Engineer: The target is a bacterial macro domain-containing protein, and the binder is a nanobody.

Target sequence: MVDTGVREVCGDLLRAEVDALVNPVNTVGVMGKGLALAFRRAYPEMFREHAAACQRGEVVVGSMFVWRDGPRFVVNFPTKRHWRSRSTVADIEAGLSELVSTVRELGIRSIAVPALGCGYGGLDWPAVEPLIRSAFEPLSATVGVYLYPPTVARGSADGE

Starting nanobody: QVQLVESGGGSVQAGGSLRLSCAASGSDTDFLQMGWFRQAPGKEREGVAALLPVRGRTYYANSVKGRFTVSLDNAKNTVYLQMNSLKPEDTALYYCAAAKSWTRLNLDPESYKYWGQGTQVTVSA

Predicted complex (target, then binder):
């Protein structure tokens, strides 16, 4: 059974049964609220290694920090340049380009993607959703994308 | 606890070949990347070759492309570096390294957490 293409789903992204989970982060290594805090709690070693990479300047907008947890990947996607800043469409586009390259490079066949930049980042979902769909279009025959829209719950779709 | 053990170093004349091996052991060897680095006297440690075990993707420093090949034997948990057409400037202490994380900085030693003790390669003119 092949489950490819983009679909919207509800629920807890951290419980998705996929090859890769996308974790929205800033570049200074703070996973302090929302989805990012949930990732920090679920993957404490990943958090520590990601924080160290941030201190070395290795995590920048437009790049991915990938963590292997057994057969699964956690992909930390910088949506903000600092935890106090907002997201920009340009930064999301740059990150999506690198995310797609990462998916190809690692052979990821299924991926859970949150509403990048839409929580504390301040972007509108109608502006971001088409960007995600467009970025994954070239992979639509081989990759299943499980898109988690912003919830009514307290504004933390990107978890920053 | 992770242990990386290199072997296969030695002395060879220019134009010769050597094959380095790095056996990984321990409780957590599901690495996202593995690599070979080298350090010549008076120089900084530099990346030589890297491999992503999941799909076997490989990366090489420009100075070794076409001469060196990195490969993995999953059954033995061992990564290899085949070094052909060796030159005196390849003389260095060669290190194996591994990490559970990845940022596309495949040849940056700062991206690697686990390191072997090194094996010496000496290439004479």
């Amino acid at each position: 059974m092949v489950d490819t293409g983009v679909r919207e789903v509800c629920g807890d992204l951290l419980r998705a049964e996929v090859d890769a989970l996308v974790n929205p982060v800033n570049t200074v290594g703070v996973m302090g609220k929302g989805l990012a805090l949930a990732f920090r709690r679920a993957y404490p070693e990943m958090f520590r290694e990601h924080a160290a990479a941030c201190q070395r300047g290795e995590v920048v907008v437009g790049s991915m920090f990938v963590w292997r947890d057994g057969p699964r990947f956690v992909v930390n996607f910088p949506t903000k340049r600092h935890w106090r800043s907002r997201s920009t469409v340009a930064d999301i586009e740059a990150g999506l380009s690198e995310l797609v390259s990462t998916v190809r490079e690692l052979g990821i066949r299924s991926i859970a993607v949150p509403a990048l930049g839409c929580g504390y980042g301040g972007l509108d979902w109608p502006a971001v959703e088409p960007l995600i769909r467009s970025a994954f279009e070239p992979l639509s025959a081989t990759v299943g994308v499980y898109l988690y829209p912003p919830t009514v719950a307290r504004g933390s779709a990107d978890g920053e | 606890q992770v242990q990386l053990v290199e072997s296969g170093g030695g002395s060879v004349q220019a134009g010769g070949s050597l094959r380095l091996s790095c056996a990984a052991s321990g409780s957590d060897t599901d690495f996202l990347q593995m690599g070979w680095f080298r350090q010549a006297p008076g120089k900084e440690r530099e990346g030589v070759a890297a491999l992503l075990p999941v799909r076997g993707r490989t990366y090489y420093a420009n100075s070794v492309k076409g001469r060196f090949t990195v490969s993995l034997d999953n059954a033995k948990n061992t990564v290899y570096l085949q070094m052909n057409s060796l030159k005196p400037e390849d003389t260095a202490l060669y290190y194996c390294a591994a990490a559970k994380s990845w940022t596309r900085l495949n040849l940056d030693p700062e991206s690697y957490k686990y390191w072997g003790q090194g094996t010496q390669v000496t290439v004479s003119a």

Where is the site?

Analyst: It covers the target strand from F65 to D69, neighbouring F73, and nearby helices and loops bearing E49, E58 and E105. Numbering runs sequentially along each chain, without an antibody scheme. Every structure and outcome here is computed, and none is confirmed by experiment.

Engineer: The first swap in the binder is S101E, in CDR3, where serine rests against target F65 and W67. What happens?

Analyst: It ranks worse than the starting design, which remains the current lead. Glutamate keeps both aromatic contacts but sits near target E49, so charge repulsion is the likely cost.

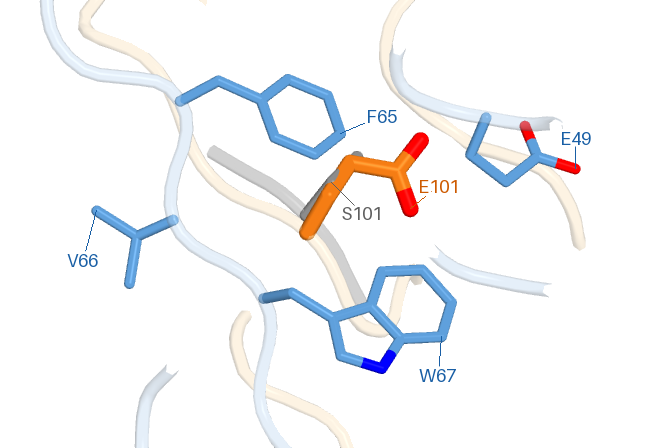
S101E, with the old side chain gray, the new one orange, and target E49, F65, V66 and W67 blue. Only one of the repeated predictions is pictured each time, with dashes for its possible hydrogen bonds; the text counts only contacts that most of the models share.

Engineer: What about Y114R in CDR3? The tyrosine only grazes target E45.

Analyst: Predicted affinity is about the same, so the current lead stays. Arginine forms salt bridges with target E45 and E49 while binder K113 loses its own to both, suggesting an even trade.

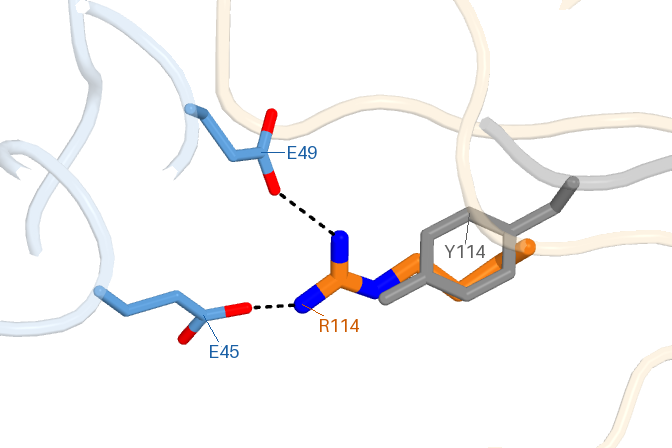
Y114R beside target E45 and E49.

Engineer: In CDR2, Y59 lies against target E105 and hydrogen-bonds to it. How does Y59R fare?

Analyst: It comes out behind in the prediction and is dropped. Despite its complementary charge, arginine finds no steady partner, and binder R104 loses its salt bridge to target E98. The lost contacts probably explain the decline.

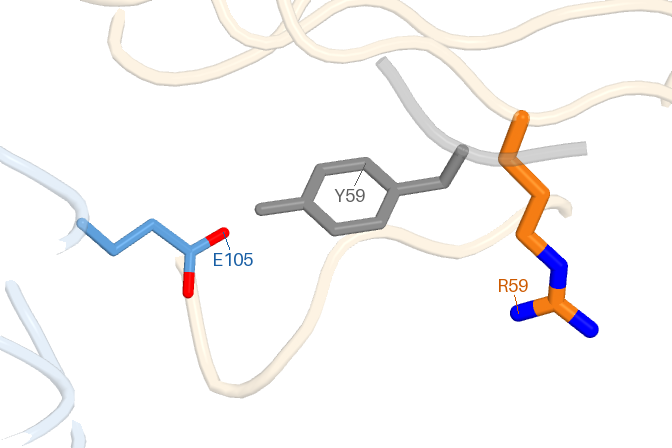
Y59R with target E105.

Engineer: L32 in CDR1 nestles among target V66, W67, R68 and F73. What does L32W do?

Analyst: It is expected to reduce affinity sharply. Tryptophan makes no lasting contact, and binder F31, V54 and R55 lose contacts too. The ring is probably too large for this spot, and leucine stays.

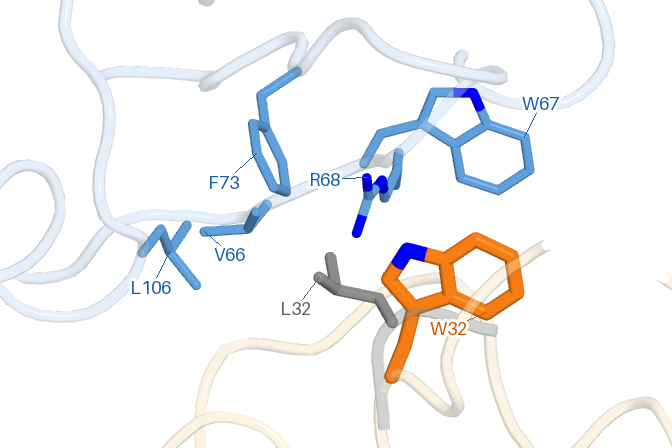
L32W with target V66, W67, R68, F73 and L106.

Engineer: And Y114T, replacing the tyrosine that brushes target E45?

Analyst: That is predicted to be tolerated, with no gain to carry forward. Threonine has no steady target contact, suggesting the tyrosine contributes little.

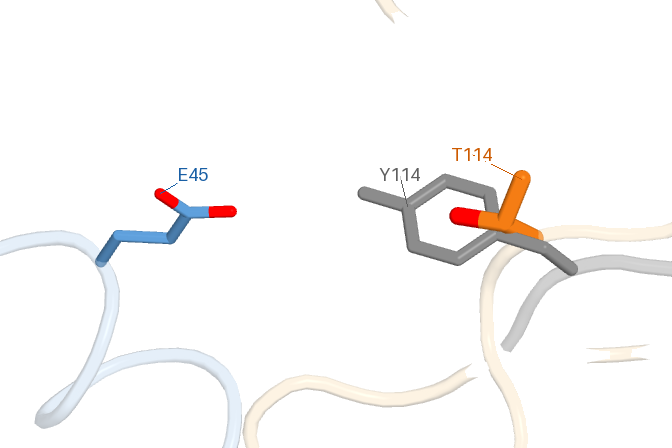
Y114T with target E45.

Engineer: This step is K100N+T103W+L105Y+S111H, all in CDR3. K100 touches target W67 and pairs backbones with R68, and T103 meets target F65. L105 contacts target E58, which binder S111 only skims.

Analyst: The set ranks far worse and is discarded. N100 keeps the lysine's contacts, and W103 spreads over target A53, E58, V59 and F65. Y105 loses contact, H111 remains marginal, and binder E110 loses its packing and backbone hydrogen bond with target R56. Added bulk may shift the loop, but no single swap can be blamed.

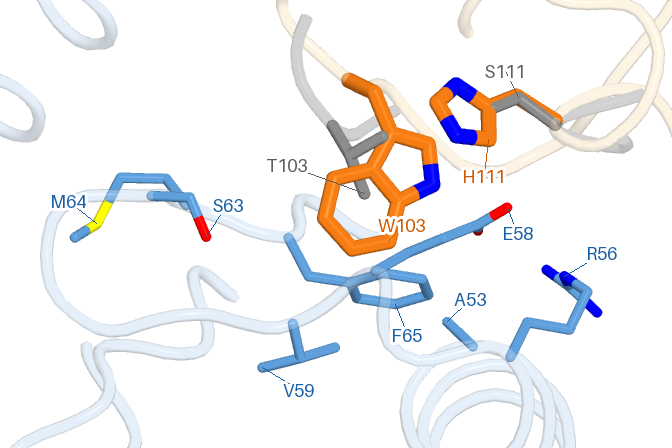
T103W and S111H with target A53, R56, E58, V59 and F65.

Engineer: How about S101N, at the serine against target F65 and W67?

Analyst: It comes out level in the prediction, so serine stays. Asparagine keeps both contacts, and binder K100 gains a salt bridge to target E45. A modest, neutral side chain seems to fit where glutamate is disfavored.

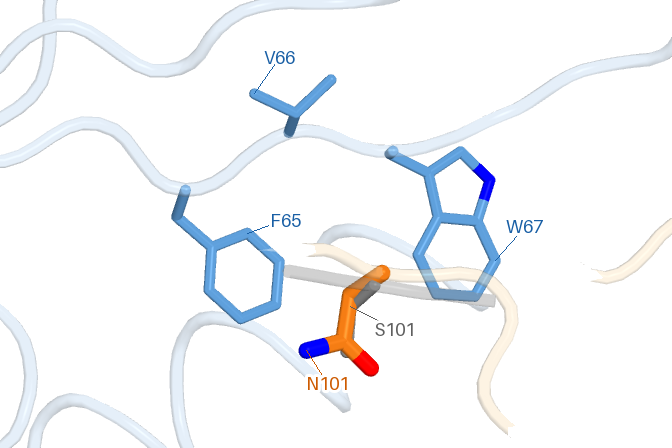
S101N with target F65, V66 and W67.

Engineer: What of L32F, at the leucine touching target V66, W67, R68 and F73?

Analyst: Predicted affinity is lower, and the current lead stands. Phenylalanine keeps those neighbours and reaches target L106, but binder E110 loses its salt bridge and hydrogen bond to target R56. Accommodating the ring may nudge the whole binder.

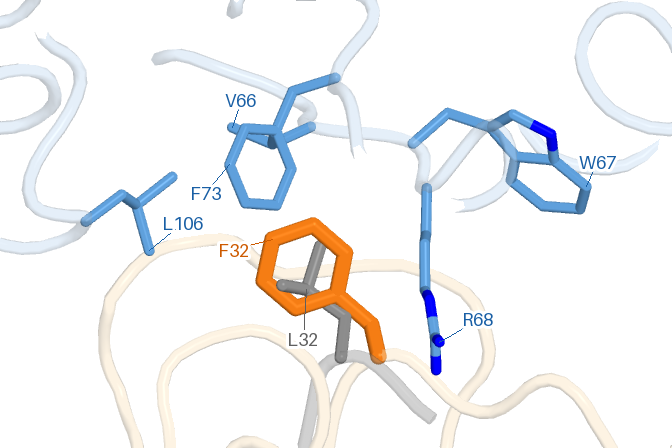
L32F with target V66, W67, R68, F73 and L106.

Engineer: R55 in CDR2 leans on target L106 and G107. What does R55S bring?

Analyst: It ranks better and becomes the current lead. Serine still touches target L106 and hydrogen-bonds to the backbone of target E105, while binder D30 gains a salt bridge to target R68. The shorter side chain probably lets the loop settle more comfortably.

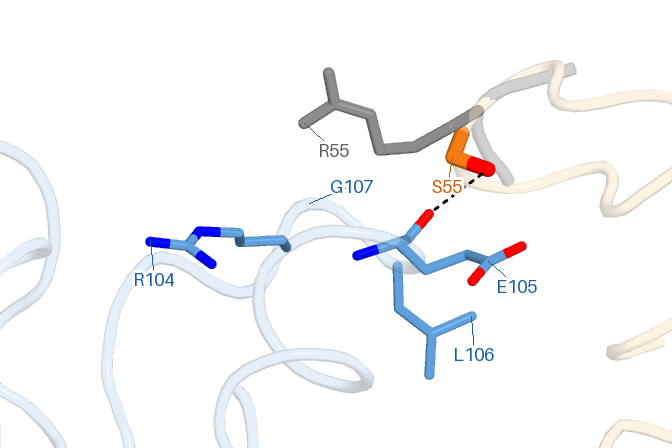
R55S with target R104, E105, L106 and G107.

Engineer: In this lead, L32 touches target L106 as well as V66, W67, R68 and F73. How does L32Y do?

Analyst: It is predicted to be severely damaging and is left out. No reliable binding arrangement emerges, so there are no contacts to interpret. A bulky ring with a polar hydroxyl plausibly suits this largely nonpolar patch poorly.

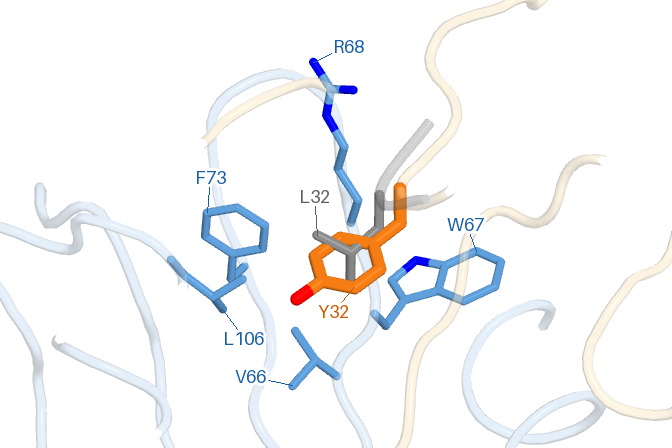
L32Y with target V66, W67, R68, F73 and L106.

Engineer: And S101P, where serine meets target F65 and W67?

Analyst: It comes out far behind in the prediction, so serine remains. Proline keeps both contacts, but binder D30 and F31 lose their bonds to target R68. Its rigid ring may distort the stretch where binder K100 and W102 pair with the target's backbone.

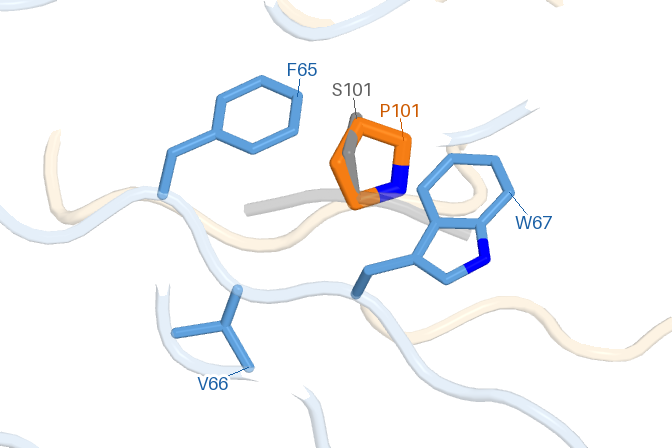
S101P with target F65, V66 and W67.

Engineer: What does L32K do to the leucine's cluster of target V66, W67, R68, F73 and L106?

Analyst: Predicted affinity is much lower, and the swap is dropped. The binder cannot be placed with confidence. Putting a positive charge among nonpolar groups, beside target R68, is probably costly.

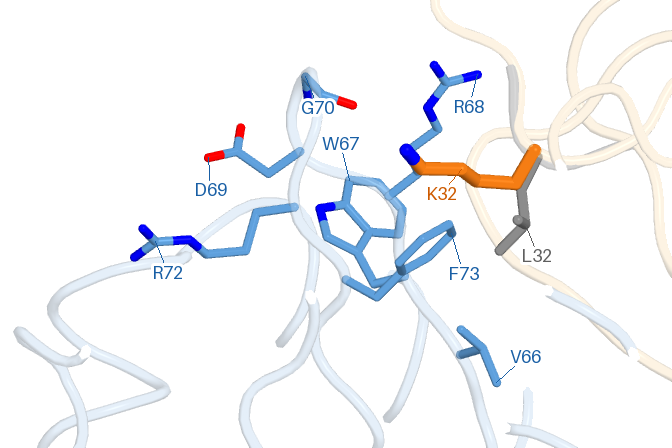
L32K laid onto the earlier design's pose, with target V66, W67, R68 and F73.

Engineer: This step is D30W+F31Q+Y59N+T103Y. In CDR1, D30 touches target G70 and forms a salt bridge with R68, which also hydrogen-bonds to the backbone of binder F31. Y59 bonds to target E105, and T103 contacts target F65.

Analyst: Together they rank far worse, and none is kept. W30 and N59 have no stable partners, Q31 hardly reaches target R68, and binder V54 and S55 lose contacts. Y103 adds target A53 and a hydrogen bond to E58. The CDR1 and CDR2 losses likely outweigh that, though the individual effects cannot be separated.

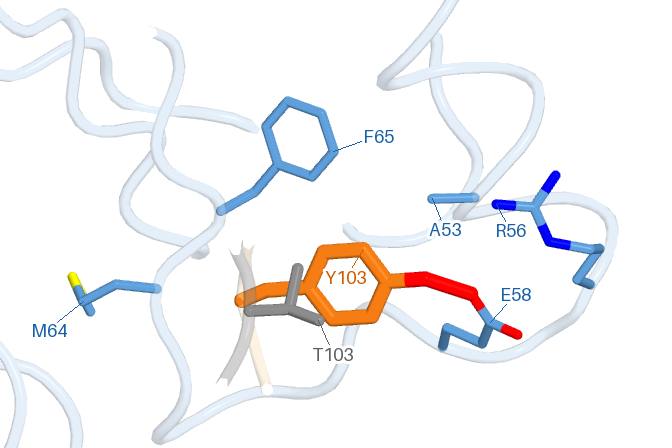
T103Y with target A53, R56, E58, M64 and F65.

Engineer: E110 in CDR3 lies against target R56 in a salt bridge, but is also near the like-charged E58. What about E110Y?

Analyst: It ranks about the same, leaving the current lead unchanged. Tyrosine rests on target R56 and makes a backbone hydrogen bond to it. Losing an attraction and a repulsion together may balance out.

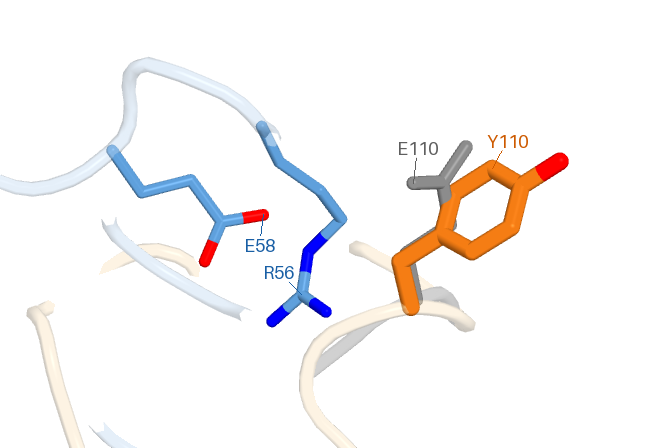
E110Y with target R56 and E58.

Engineer: And T103S, at the threonine resting on target F65?

Analyst: Predicted affinity is essentially unchanged, so threonine stays. Serine retains the contact, suggesting the methyl group adds little.

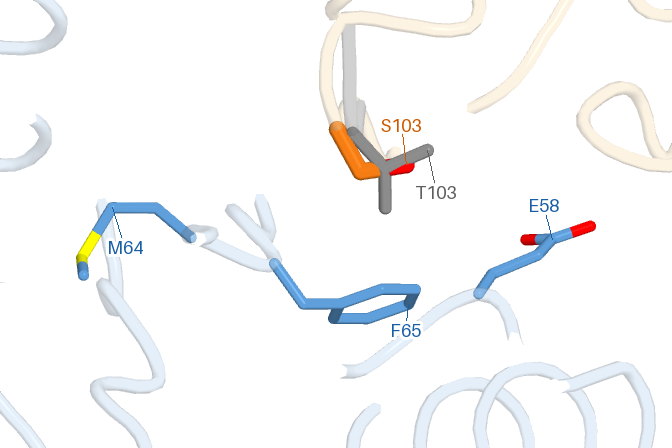
T103S with target E58, M64 and F65.

Engineer: F31 hydrogen-bonds to target R68 through its backbone. How does F31D fare?

Analyst: It is expected to reduce affinity greatly and is not kept. The prediction gives no dependable placement, and a backbone bond alone doesn't explain such sensitivity. The ring may support the shape of CDR1.

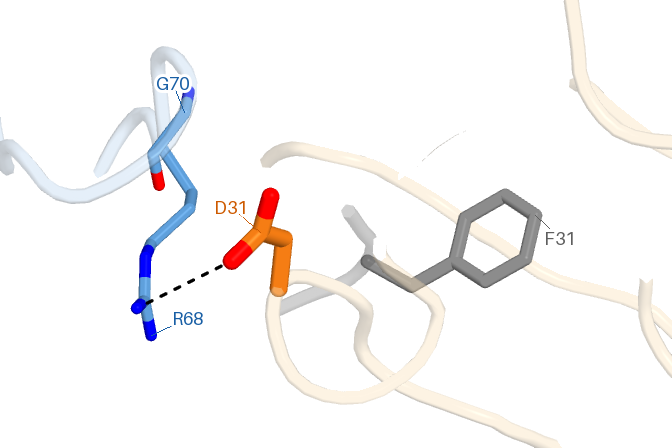
F31D with target R68 and G70.

Engineer: D108 in CDR3 sits near another negative charge, target E58. What follows from D108R?

Analyst: The swap is predicted to be advantageous and joins R55S in the current lead. Arginine forms a salt bridge with target E58, although binder E110 loses its own to target R56. Turning repulsion into attraction is the likely benefit.

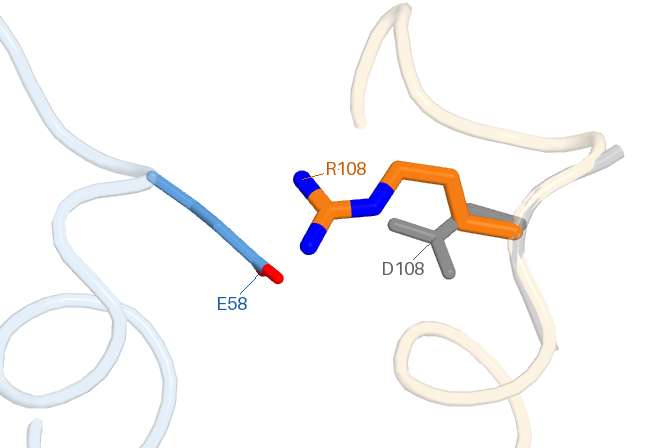
D108R with target E58.

Engineer: This step is D30N+W102I+T103I+L107I. D30 touches target R68. W102 contacts target V66 and E105 and pairs backbones with V66. T103 meets target F65, while L107, also in CDR3, has no steady partner.

Analyst: The combination comes out ahead in the prediction and becomes the current lead. N30 touches target R68 and G70, I102 keeps both interactions with target V66, and I103 reaches target E58 as well as F65. I107 stays out of contact.

Elsewhere, binder D28 gains a hydrogen bond to the backbone of target G70, though it nears the like-charged D69. Binder F31 loses its bond to target R68, and S55 its bond to the target E105 backbone. Branched isoleucines may suit the strand-like pairing, but no swap can be credited alone.

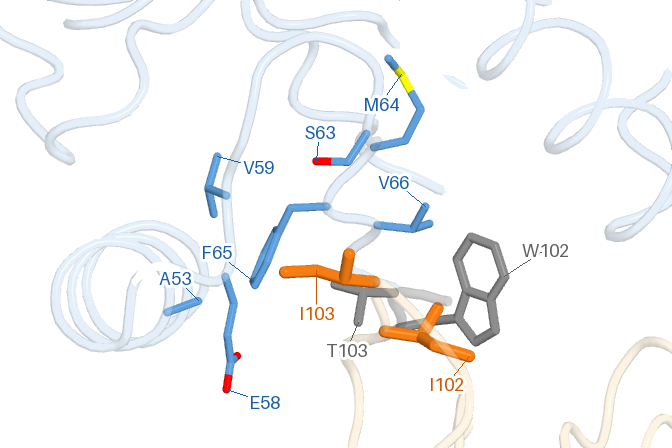
W102I and T103I with target E58, M64, F65 and V66.

Engineer: Which design is best overall?

Analyst: The one carrying D30N+R55S+W102I+T103I+L107I+D108R. It ranks far better than the start, and its interface is predicted with confidence.

Final sequence: QVQLVESGGGSVQAGGSLRLSCAASGSDTNFLQMGWFRQAPGKEREGVAALLPVSGRTYYANSVKGRFTVSLDNAKNTVYLQMNSLKPEDTALYYCAAAKSIIRLNIRPESYKYWGQGTQVTVSA

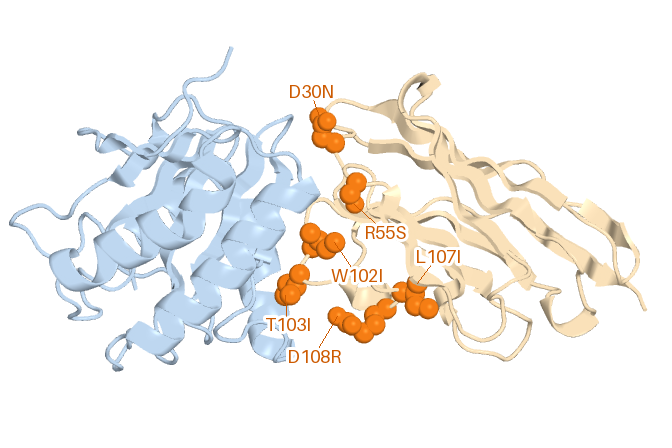
The final complex, with the target pale blue, the binder pale orange and the side chains changed from the start as orange spheres.

Engineer: What does this target want from a binder?

Analyst: The predictions favor a CDR3 that pairs its backbone with the target strand, through binder positions 100 and 102 against target R68 and V66. Between them, position 101 suits serine or asparagine. Isoleucines at 102 and 103 are favored as part of a combination. In CDR1, leucine at 32 outranks every alternative tried against target V66, W67 and F73, and phenylalanine is worth keeping at 31.

Around that core, the predictions favor a small polar serine at binder position 55 beside target E105, and a positive arginine at 108 facing target E58. Binder R57 and K113 add salt bridges to target E105 and E49, while positions 110 and 114 look permissive.

They disfavor aromatic rings or lysine at binder position 32, aspartate at 31, and glutamate or proline at 101. Large aromatics at 103 are suspect, though they appear only in combinations. Positive charge also needs careful placement, since arginine ranks worse at 59, where it finds no partner, and adds nothing at 114, where it takes over a neighbour's salt bridges.